# Designing a nanobody against a Thermotogota DUF503 protein

The site on this DUF503 domain-containing protein from Thermotogota poses a mixed chemical problem. A helix carries acidic side chains among nonpolar ones, and a neighboring strand offers backbone hydrogen-bonding groups. A binder has to cover the nonpolar surface without leaving buried polar groups unpaired.

Target sequence: MNKPVCCKYEVTLRVDGLFSLKSKRSLVGRLKTVLGTRWKVCVCESHRQDDLKYIGLTIAYLASTRNQAEDILHRLGVALEEESNGIIESSELSTC

Starting nanobody (VHH): EVQLVESGGGLVQAGGSLRLSCVASGITGRLYYMAWYRQPPGNERDWVATILFSYKTYADSVKGRFTVSRDNAKNTLYLQMNSLEPEDTATYYCWDRQRNIWGQGTLVTVSS

Predicted starting complex, target first:
């Protein structure tokens, strides 16, 4: 099991207290910057772009093992909730 | 002082169902990264299922028969076990992976 795992993590965050799309875009930008600089991941906003209650992200990364893929997903999820002051409502991991 | 306590085990006939519970006490925060393991008599502890936020994954031997779920309001992890087979006989343990804490186990016996 030494084959690298290519991971796609789709996540929906529920965030209260956003009153404009401008405020949401600022938060999304900060989340992308934190994840991109602190982690070995690529991030894009992939869904719920016009919904003030939710942020939809897709995150891509490589892992050495399935266990590492899940450990990274856990740490990414915690970081997302801390930086957004929100709650992860859905998480989906797929591998290639 | 964090503790995990499993319950819901017992004797059941093949083809039957059980729901196991794992109640967490003394925790601060939420239960994100939890798993079920089982130890058949005389064997090593085997992975059964993982729940990570809302992402769920299962061992091949239990896919389609077992379902893991979590109720964060009650700090409780569940394992719904359907279509039980004698090979499912084991002591079932819950594991809080983020805190590295194990429960004491609950025995499930499946008779033919």
């Amino acid at each position: 099991m030494n084959k690298p795992v290519c991971c796609k993590y789709e996540v929906t965050l529920r965030v209260d207290g956003l009153f404009s799309l401008k405020s949401k875009r600022s938060l999304v930008g900060r989340l992308k910057t934190v994840l991109g600089t602190r982690w070995k991941v690529c991030v894009c906003e992939s869904h719920r772009q016009d919904d003030l209650k939710y942020i939809g992200l897709t995150i891509a990364y490589l892992a050495s093992t399935r266990n590492q893929a899940e450990d990274i997903l856990h740490r990414l999820g915690v970081a997302l909730e801390e930086e957004s002051n929100g709650i992860i409502e859905s998480s989906e991991l797929s591998t290639c | 002082e964090v503790q995990l306590v499993e319950s819901g085990g017992g004797l059941v006939q093949a083809g039957g169902s059980l729901r196991l519970s794992c109640v967490a006490s003394g925790i601060t925060g939420r239960l994100y990264y939890m798993a079920w393991y089982r130890q058949p008599p005389g064997n090593e502890r085997d992975w059964v299922a993982t729940i990570l936020f809302s992402y769920k994954t299962y061992a091949d031997s239990v896919k389609g028969r077992f379902t893991v779920s979590r109720d964060n309001a009650k700090n409780t992890l569940y394992l719904q076990m359907n279509s039980l087979e004698p090979e499912d006989t084991a002591t079932y343990y819950c594991w809080d992976r983020q805190r590295n804490i194990w429960g004491q186990g609950t025995l499930v016996t499946v008779s033919s």

All structures and outcomes described here come from computation, and none from measurement. Numbering is sequential along each chain, not by an antibody scheme.

At the start, the binder's CDR1 reaches the target helix through Arg30, Tyr32 and Tyr33. CDR2, from Leu52 to Tyr55, spans helix and strand, while Arg97 in CDR3 forms a salt bridge with target Asp71. Each trial modifies the baseline, the best design so far, and is compared with it.

## 1. Phe53→Asn

Binder Phe53, which lies against target Leu73, His74, Gly77 and Ile88, becomes asparagine. The modelled interface deteriorates sharply, and the substitution is dropped. No reliable pose emerges, but a small polar amide is probably a poor cover for this largely nonpolar patch.

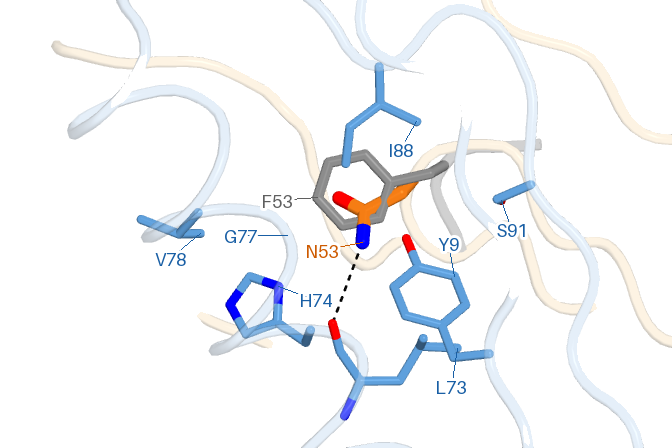
Phe53→Asn, with the old side chain in gray, the new one in orange and target residues, including Leu73, His74 and Ile88, in blue. Here and below, any dashes link polar atoms that lie close in one sampled model; the text follows the consensus of the predictions, so the two can differ.

## 2. Tyr55→Arg

Arginine replaces binder Tyr55, which hydrogen-bonds to target Arg66 and rests on Ser91 and Leu93. The calculation strongly disfavors the change, so tyrosine stays. The variant cannot be placed with confidence; repulsion between the new positive charge and target Arg66 is a plausible cause.

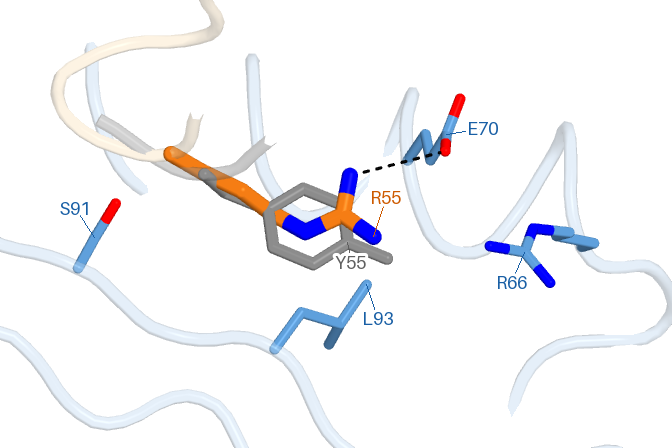
Tyr55→Arg beside target Arg66, Glu70, Ser91 and Leu93.

## 3. Ser54→Thr

Binder Ser54, hydrogen-bonded to the backbone of target Ser91, becomes threonine. Predicted affinity increases, and Thr54 enters the baseline. It keeps the backbone bond and adds contact with target Ser90, while binder Gln98 comes to rest on target His74. The extra methyl group may improve the fit against the strand without sacrificing the hydroxyl.

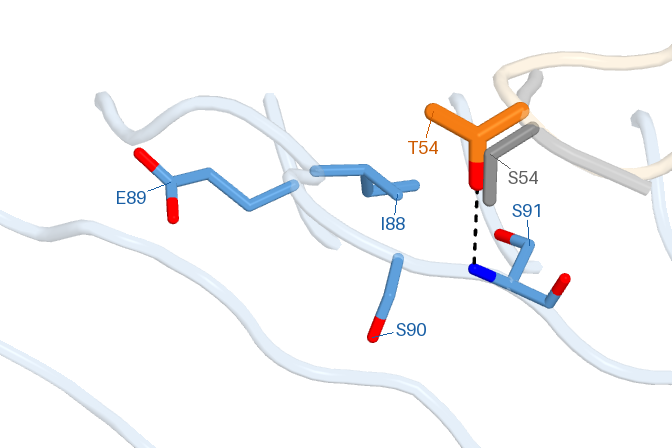
Ser54→Thr along the target strand from Ile88 to Ser91.

## 4. Phe53→Asn with Thr54 present

Asparagine again replaces the binder ring that covers target Leu73, His74, Gly77 and Ile88, now with Thr54 next door. The variant is far inferior by the score and is discarded. Its pose is again uncertain, suggesting that better strand contact cannot make up for the missing ring.

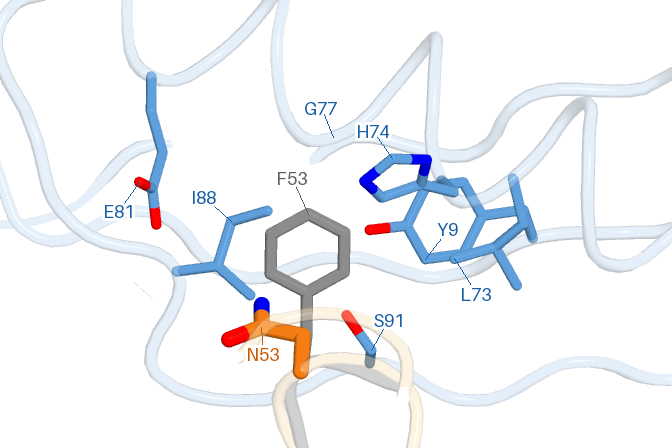
Phe53→Asn laid onto the earlier design's pose, near target Leu73, His74, Gly77 and Ile88.

## 5. Tyr32→Arg/Tyr33→Trp/Tyr55→Ile

Three binder tyrosines change together. Tyr32 touches target Val78 and Glu81, hydrogen-bonding to the latter. Tyr33 lies on target Glu70, Asp71 and His74 and bonds to Asp71. Tyr55 bonds to target Arg66 and covers Ser91 through Leu93. The modelled interface improves, and all three substitutions are carried forward.

Arg32 keeps the Val78 contact and forms a salt bridge with Glu81. Trp33 covers the same residues as before without the hydrogen bond, and Ile55 meets target Leu73 and Glu92. Elsewhere, binder Arg30 bonds to the backbone of target Gly86, Phe53 reaches target Glu81, and Thr54 adds a bond to target Ser91. Charge pairing is an attractive explanation, but no single substitution can be credited from this trial.

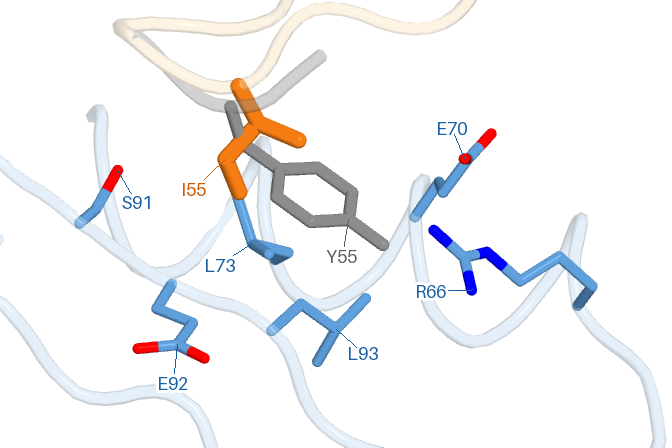
Tyr55→Ile among target Arg66, Leu73, Glu92 and Leu93.

## 6. Thr54→Ser

Binder Thr54, which touches target Ser90 and hydrogen-bonds to Ser91, reverts to serine. The modelled interaction gets weaker, so threonine is retained. Serine makes the same contacts, which therefore do not explain the loss. Threonine's branched side chain may hold the loop in a more suitable shape.

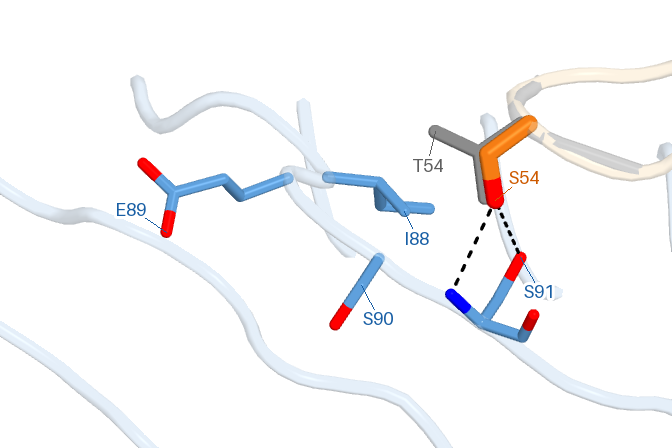
Thr54→Ser next to target Ile88, Glu89, Ser90 and Ser91.

## 7. Arg30→Asn/Arg32→Met/Thr54→Arg

Binder Arg30 and Arg32 both form salt bridges with target Glu81; the former also meets Gly86 and Ile87, the latter Val78. Both become neutral, while arginine replaces binder Thr54 at target Ser90 and Ser91. Predicted affinity decreases steeply, and the baseline stands. There is no dependable pose to inspect. Lost charge pairing and crowding at the strand could each contribute.

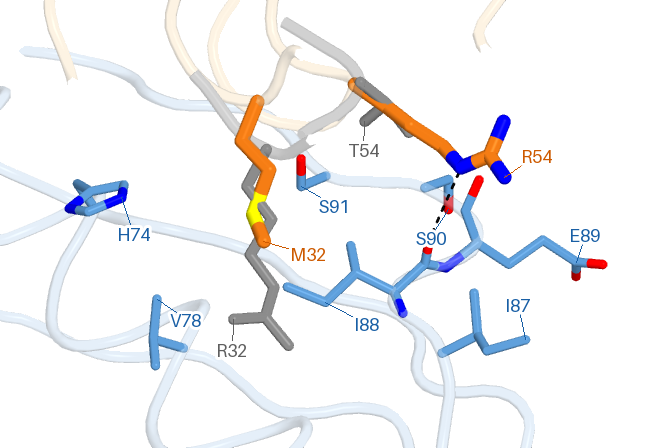
Thr54→Arg/Arg32→Met with target His74, Val78 and Ile87 through Ser91.

## 8. Leu52→Tyr/Thr54→Leu

Tyrosine replaces binder Leu52, which sits against target Glu70, Leu73 and His74, and leucine replaces binder Thr54 at target Ser90 and Ser91. The pair is heavily disfavored by the calculation and is not kept. The complex is too uncertain to assign contacts. Both side chains grow and position 54 loses its hydroxyl, so crowding or lost hydrogen bonding may be responsible.

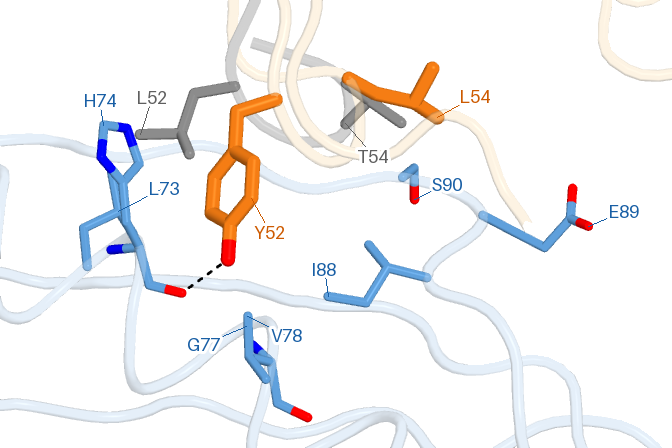
Leu52→Tyr/Thr54→Leu near target Leu73, His74, Ile88 and Ser90.

## 9. Arg32→Ser/Phe53→Tyr

Binder Arg32, which engages target Val78 and Glu81, becomes serine. Binder Phe53, spanning target Leu73, His74, Gly77, Val78, Glu81 and Ile88, gains a hydroxyl. The result is inferior by the score, and neither substitution is adopted.

Ser32 only grazes target His74. Tyr53 keeps most of the ring contacts and hydrogen-bonds to the backbone of target His74 and Val78. Binder Ile55 gains target Leu93, but Arg30 loses target Gly86 and Ile87, and Thr54 loses a bond to target Ser91. The missing salt bridge is a likely cost, though this trial does not isolate it.

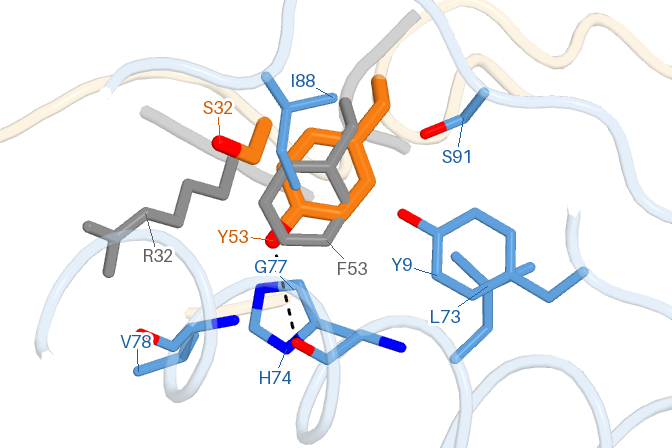
Arg32→Ser/Phe53→Tyr around target Leu73, His74, Val78 and Ile88.

## 10. Arg32→Asn

Binder Arg32 alone changes, placing asparagine opposite target Val78 and Glu81. The modelled interface deteriorates, and arginine stays. Asn32 makes only marginal contact with Glu81, and the hydrogen bonds from binder Arg30 to target Gly86 and from binder Gln98 to target His74 disappear. A short neutral amide apparently cannot stand in for arginine's reach and charge.

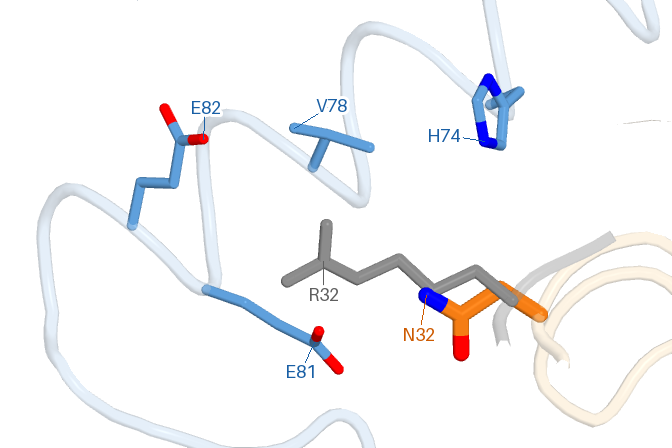
Arg32→Asn facing target His74, Val78, Glu81 and Glu82.

## 11. Arg30→Leu/Phe53→Val/Ile55→Trp

The substitutions affect binder Arg30 at target Glu81, Gly86 and Ile87, binder Phe53 between the target helix and Ile88, and binder Ile55 at target Leu73 and Glu92. The modelled interaction gets much weaker, leaving the baseline unchanged. No trustworthy arrangement is found. The lost charge, the missing ring and the extra bulk at position 55 are all candidate causes.

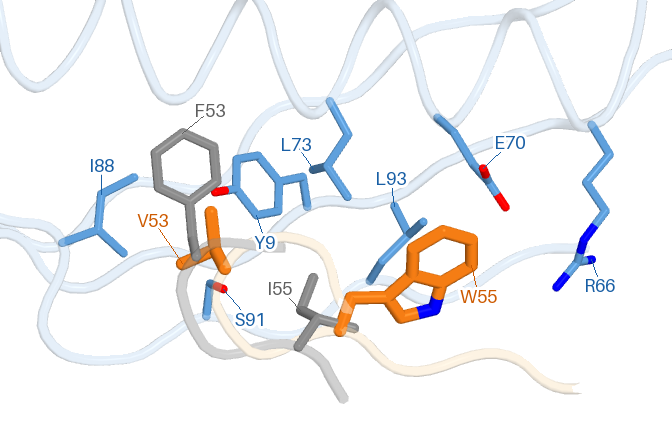
Phe53→Val/Ile55→Trp with target Arg66, Leu73, Ile88 and Leu93.

## 12. Arg32→Asn/Phe53→Leu/Ile55→Gln

Amides replace binder Arg32, paired with target Glu81, and binder Ile55, resting on target Leu73 and Glu92. Leucine replaces binder Phe53 over the patch around target Gly77. By the score this variant is far inferior, and it is set aside. Its binding mode is unresolved. Since Asn32 alone costs less, the CDR2 substitutions probably add to the damage by reducing nonpolar contact.

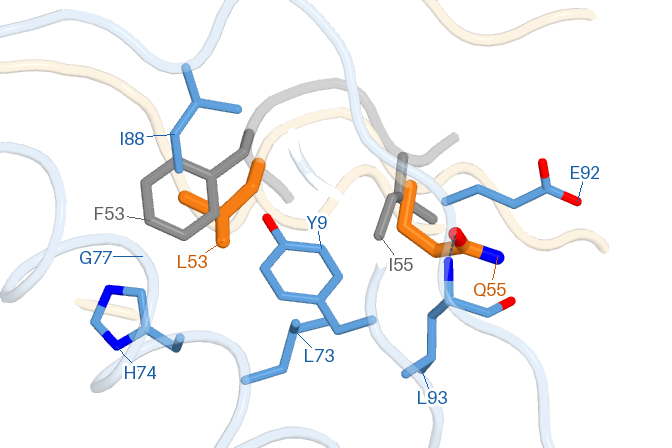
Phe53→Leu/Ile55→Gln near target Leu73, Gly77, Ile88 and Glu92.

## 13. Arg32→Ile

Isoleucine takes the place of binder Arg32 at target Val78 and Glu81. Predicted affinity decreases, so Arg32 remains. Ile32 merely brushes target His74 and does not keep the Val78 contact, while binder Arg30 loses target Gly86 and Ile87. Polar and nonpolar replacements both fall short, which points to a need for length and positive charge.

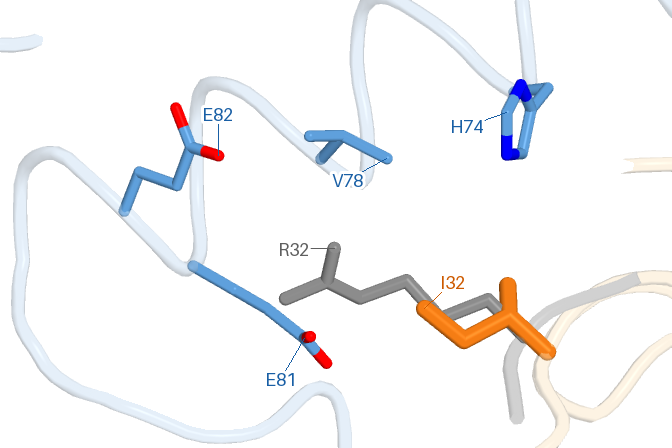
Arg32→Ile opposite target His74, Val78, Glu81 and Glu82.

## 14. Trp33→Tyr/Thr50→His

Binder Trp33, lying on target Glu70, Asp71 and His74, returns to tyrosine. Thr50 in CDR2, which has no consistent target contact, becomes histidine. The calculation favors the pair, and both join the baseline.

Tyr33 and His50 each hydrogen-bond to target Glu70, and Tyr33 keeps the His74 contact, although binder Thr54 gives up one bond to target Ser91. Supplying the carboxylate with polar partners plausibly suits it better than simply covering it with a ring.

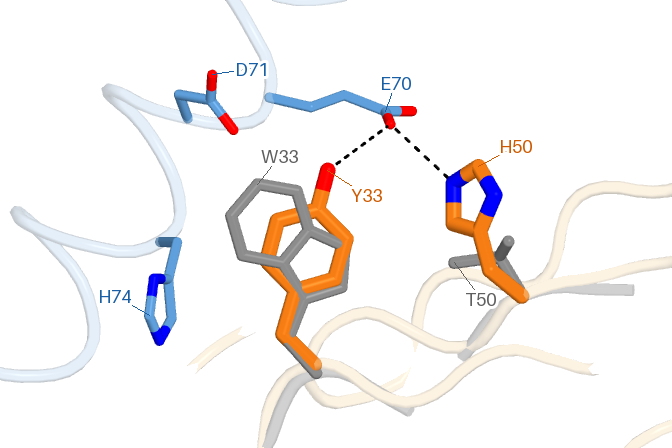
Trp33→Tyr/Thr50→His beside target Glu70, Asp71 and His74.

## 15. Phe53→Tyr

Tyrosine replaces binder Phe53 against target Leu73, His74, Gly77, Val78 and Ile88. Predicted affinity is essentially unchanged, and phenylalanine is kept. Tyr53 preserves most of the packing and bonds to the backbone of target His74 and Val78. Those bonds may only repay the cost of taking the hydroxyl out of water. This tolerance also suggests that Ser32 accounts for the loss in trial 9.

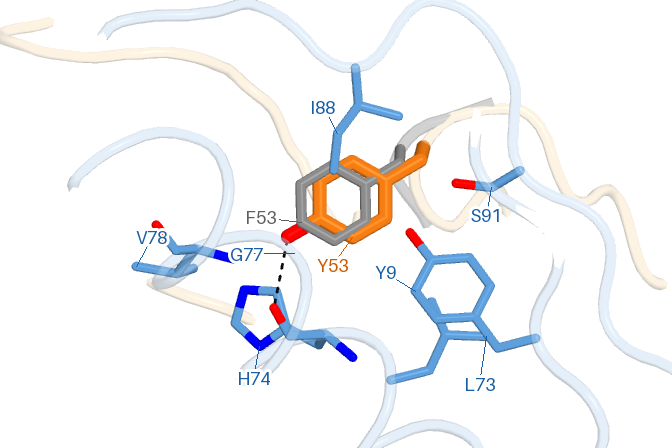
Phe53→Tyr among target Leu73, His74, Gly77, Val78 and Ile88.

## 16. Leu52→Met

Binder Leu52, in contact with target Glu70, Leu73 and His74, becomes methionine. The modelled interface deteriorates greatly, and leucine stays.

Met52 touches the same residues, so its own contacts do not explain the drop. Elsewhere, the binder gains a salt bridge from Arg32 to target Glu82 and a bond from Thr54 to target Ser91, but loses the bonds from His50 to target Glu70 and from Gln98 to target His74. Leucine's branched shape may seat the surrounding loops better on the helix.

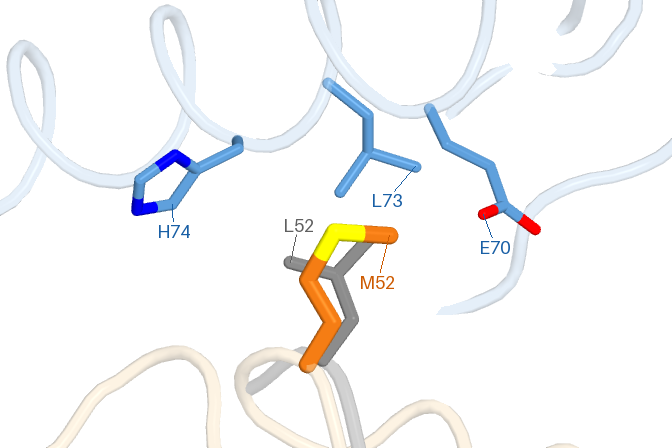
Leu52→Met against target Glu70, Leu73 and His74.

## 17. Tyr33→Trp/Phe53→Tyr

Tryptophan replaces binder Tyr33, which bonds to target Glu70 and touches His74, while tyrosine replaces binder Phe53 between the target helix and Ile88. The calculation shows no clear preference, and the baseline holds. Trp33 covers target Glu70, Asp71 and His74, and Tyr53 repeats its backbone bonds. Read with trial 15, this suggests that either ring serves at position 33 and, indirectly, that His50 supplies much of the gain in trial 14.

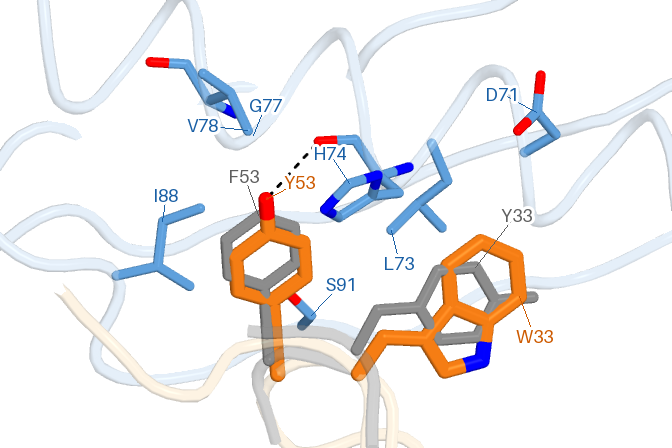
Tyr33→Trp/Phe53→Tyr with target Asp71, Leu73, His74, Val78 and Ile88.

## The final design

The best design is that of trial 14, which carries Tyr32→Arg/Thr50→His/Ser54→Thr/Tyr55→Ile. It is far superior to the start by the score, and its interface is predicted with confidence.

Final sequence: EVQLVESGGGLVQAGGSLRLSCVASGITGRLRYMAWYRQPPGNERDWVAHILFTIKTYADSVKGRFTVSRDNAKNTLYLQMNSLEPEDTATYYCWDRQRNIWGQGTLVTVSS

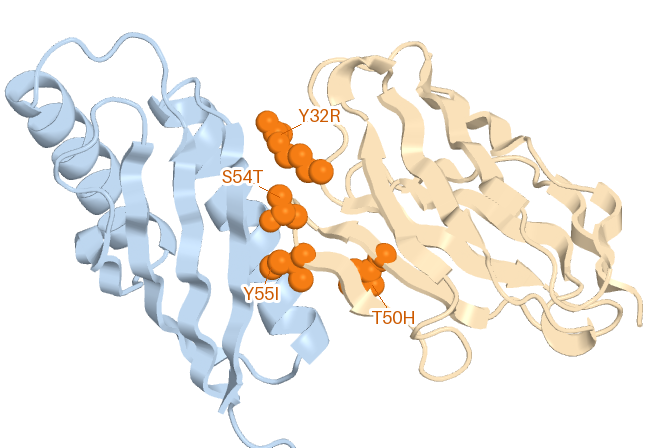
The whole final complex, with the target in pale blue, the binder in pale orange and side chains that differ from the start as orange spheres.

## What this target wants from a binder

The predictions favor a closely fitted, nonpolar CDR2 center. Binder position 53 calls for an aromatic ring, phenylalanine or tyrosine, over target Leu73, His74, Gly77 and Ile88, with leucine beside it at position 52. Along the strand, threonine is preferred to serine at binder position 54. Isoleucine is accommodated at position 55, though its separate contribution is untested.

Around this center, the predictions favor partners for the helix's acidic residues: binder Arg30 and Arg32 for target Glu81, binder His50 and a tyrosine or tryptophan at position 33 for target Glu70, and binder Arg97, never varied, for target Asp71.

The calculation argues against asparagine at binder position 53, shorter neutral residues in place of Arg32, arginine at position 55 near target Arg66, and even the seemingly mild Leu52→Met. Large side chains at position 54 also look unfavorable, although they appear only alongside other substitutions.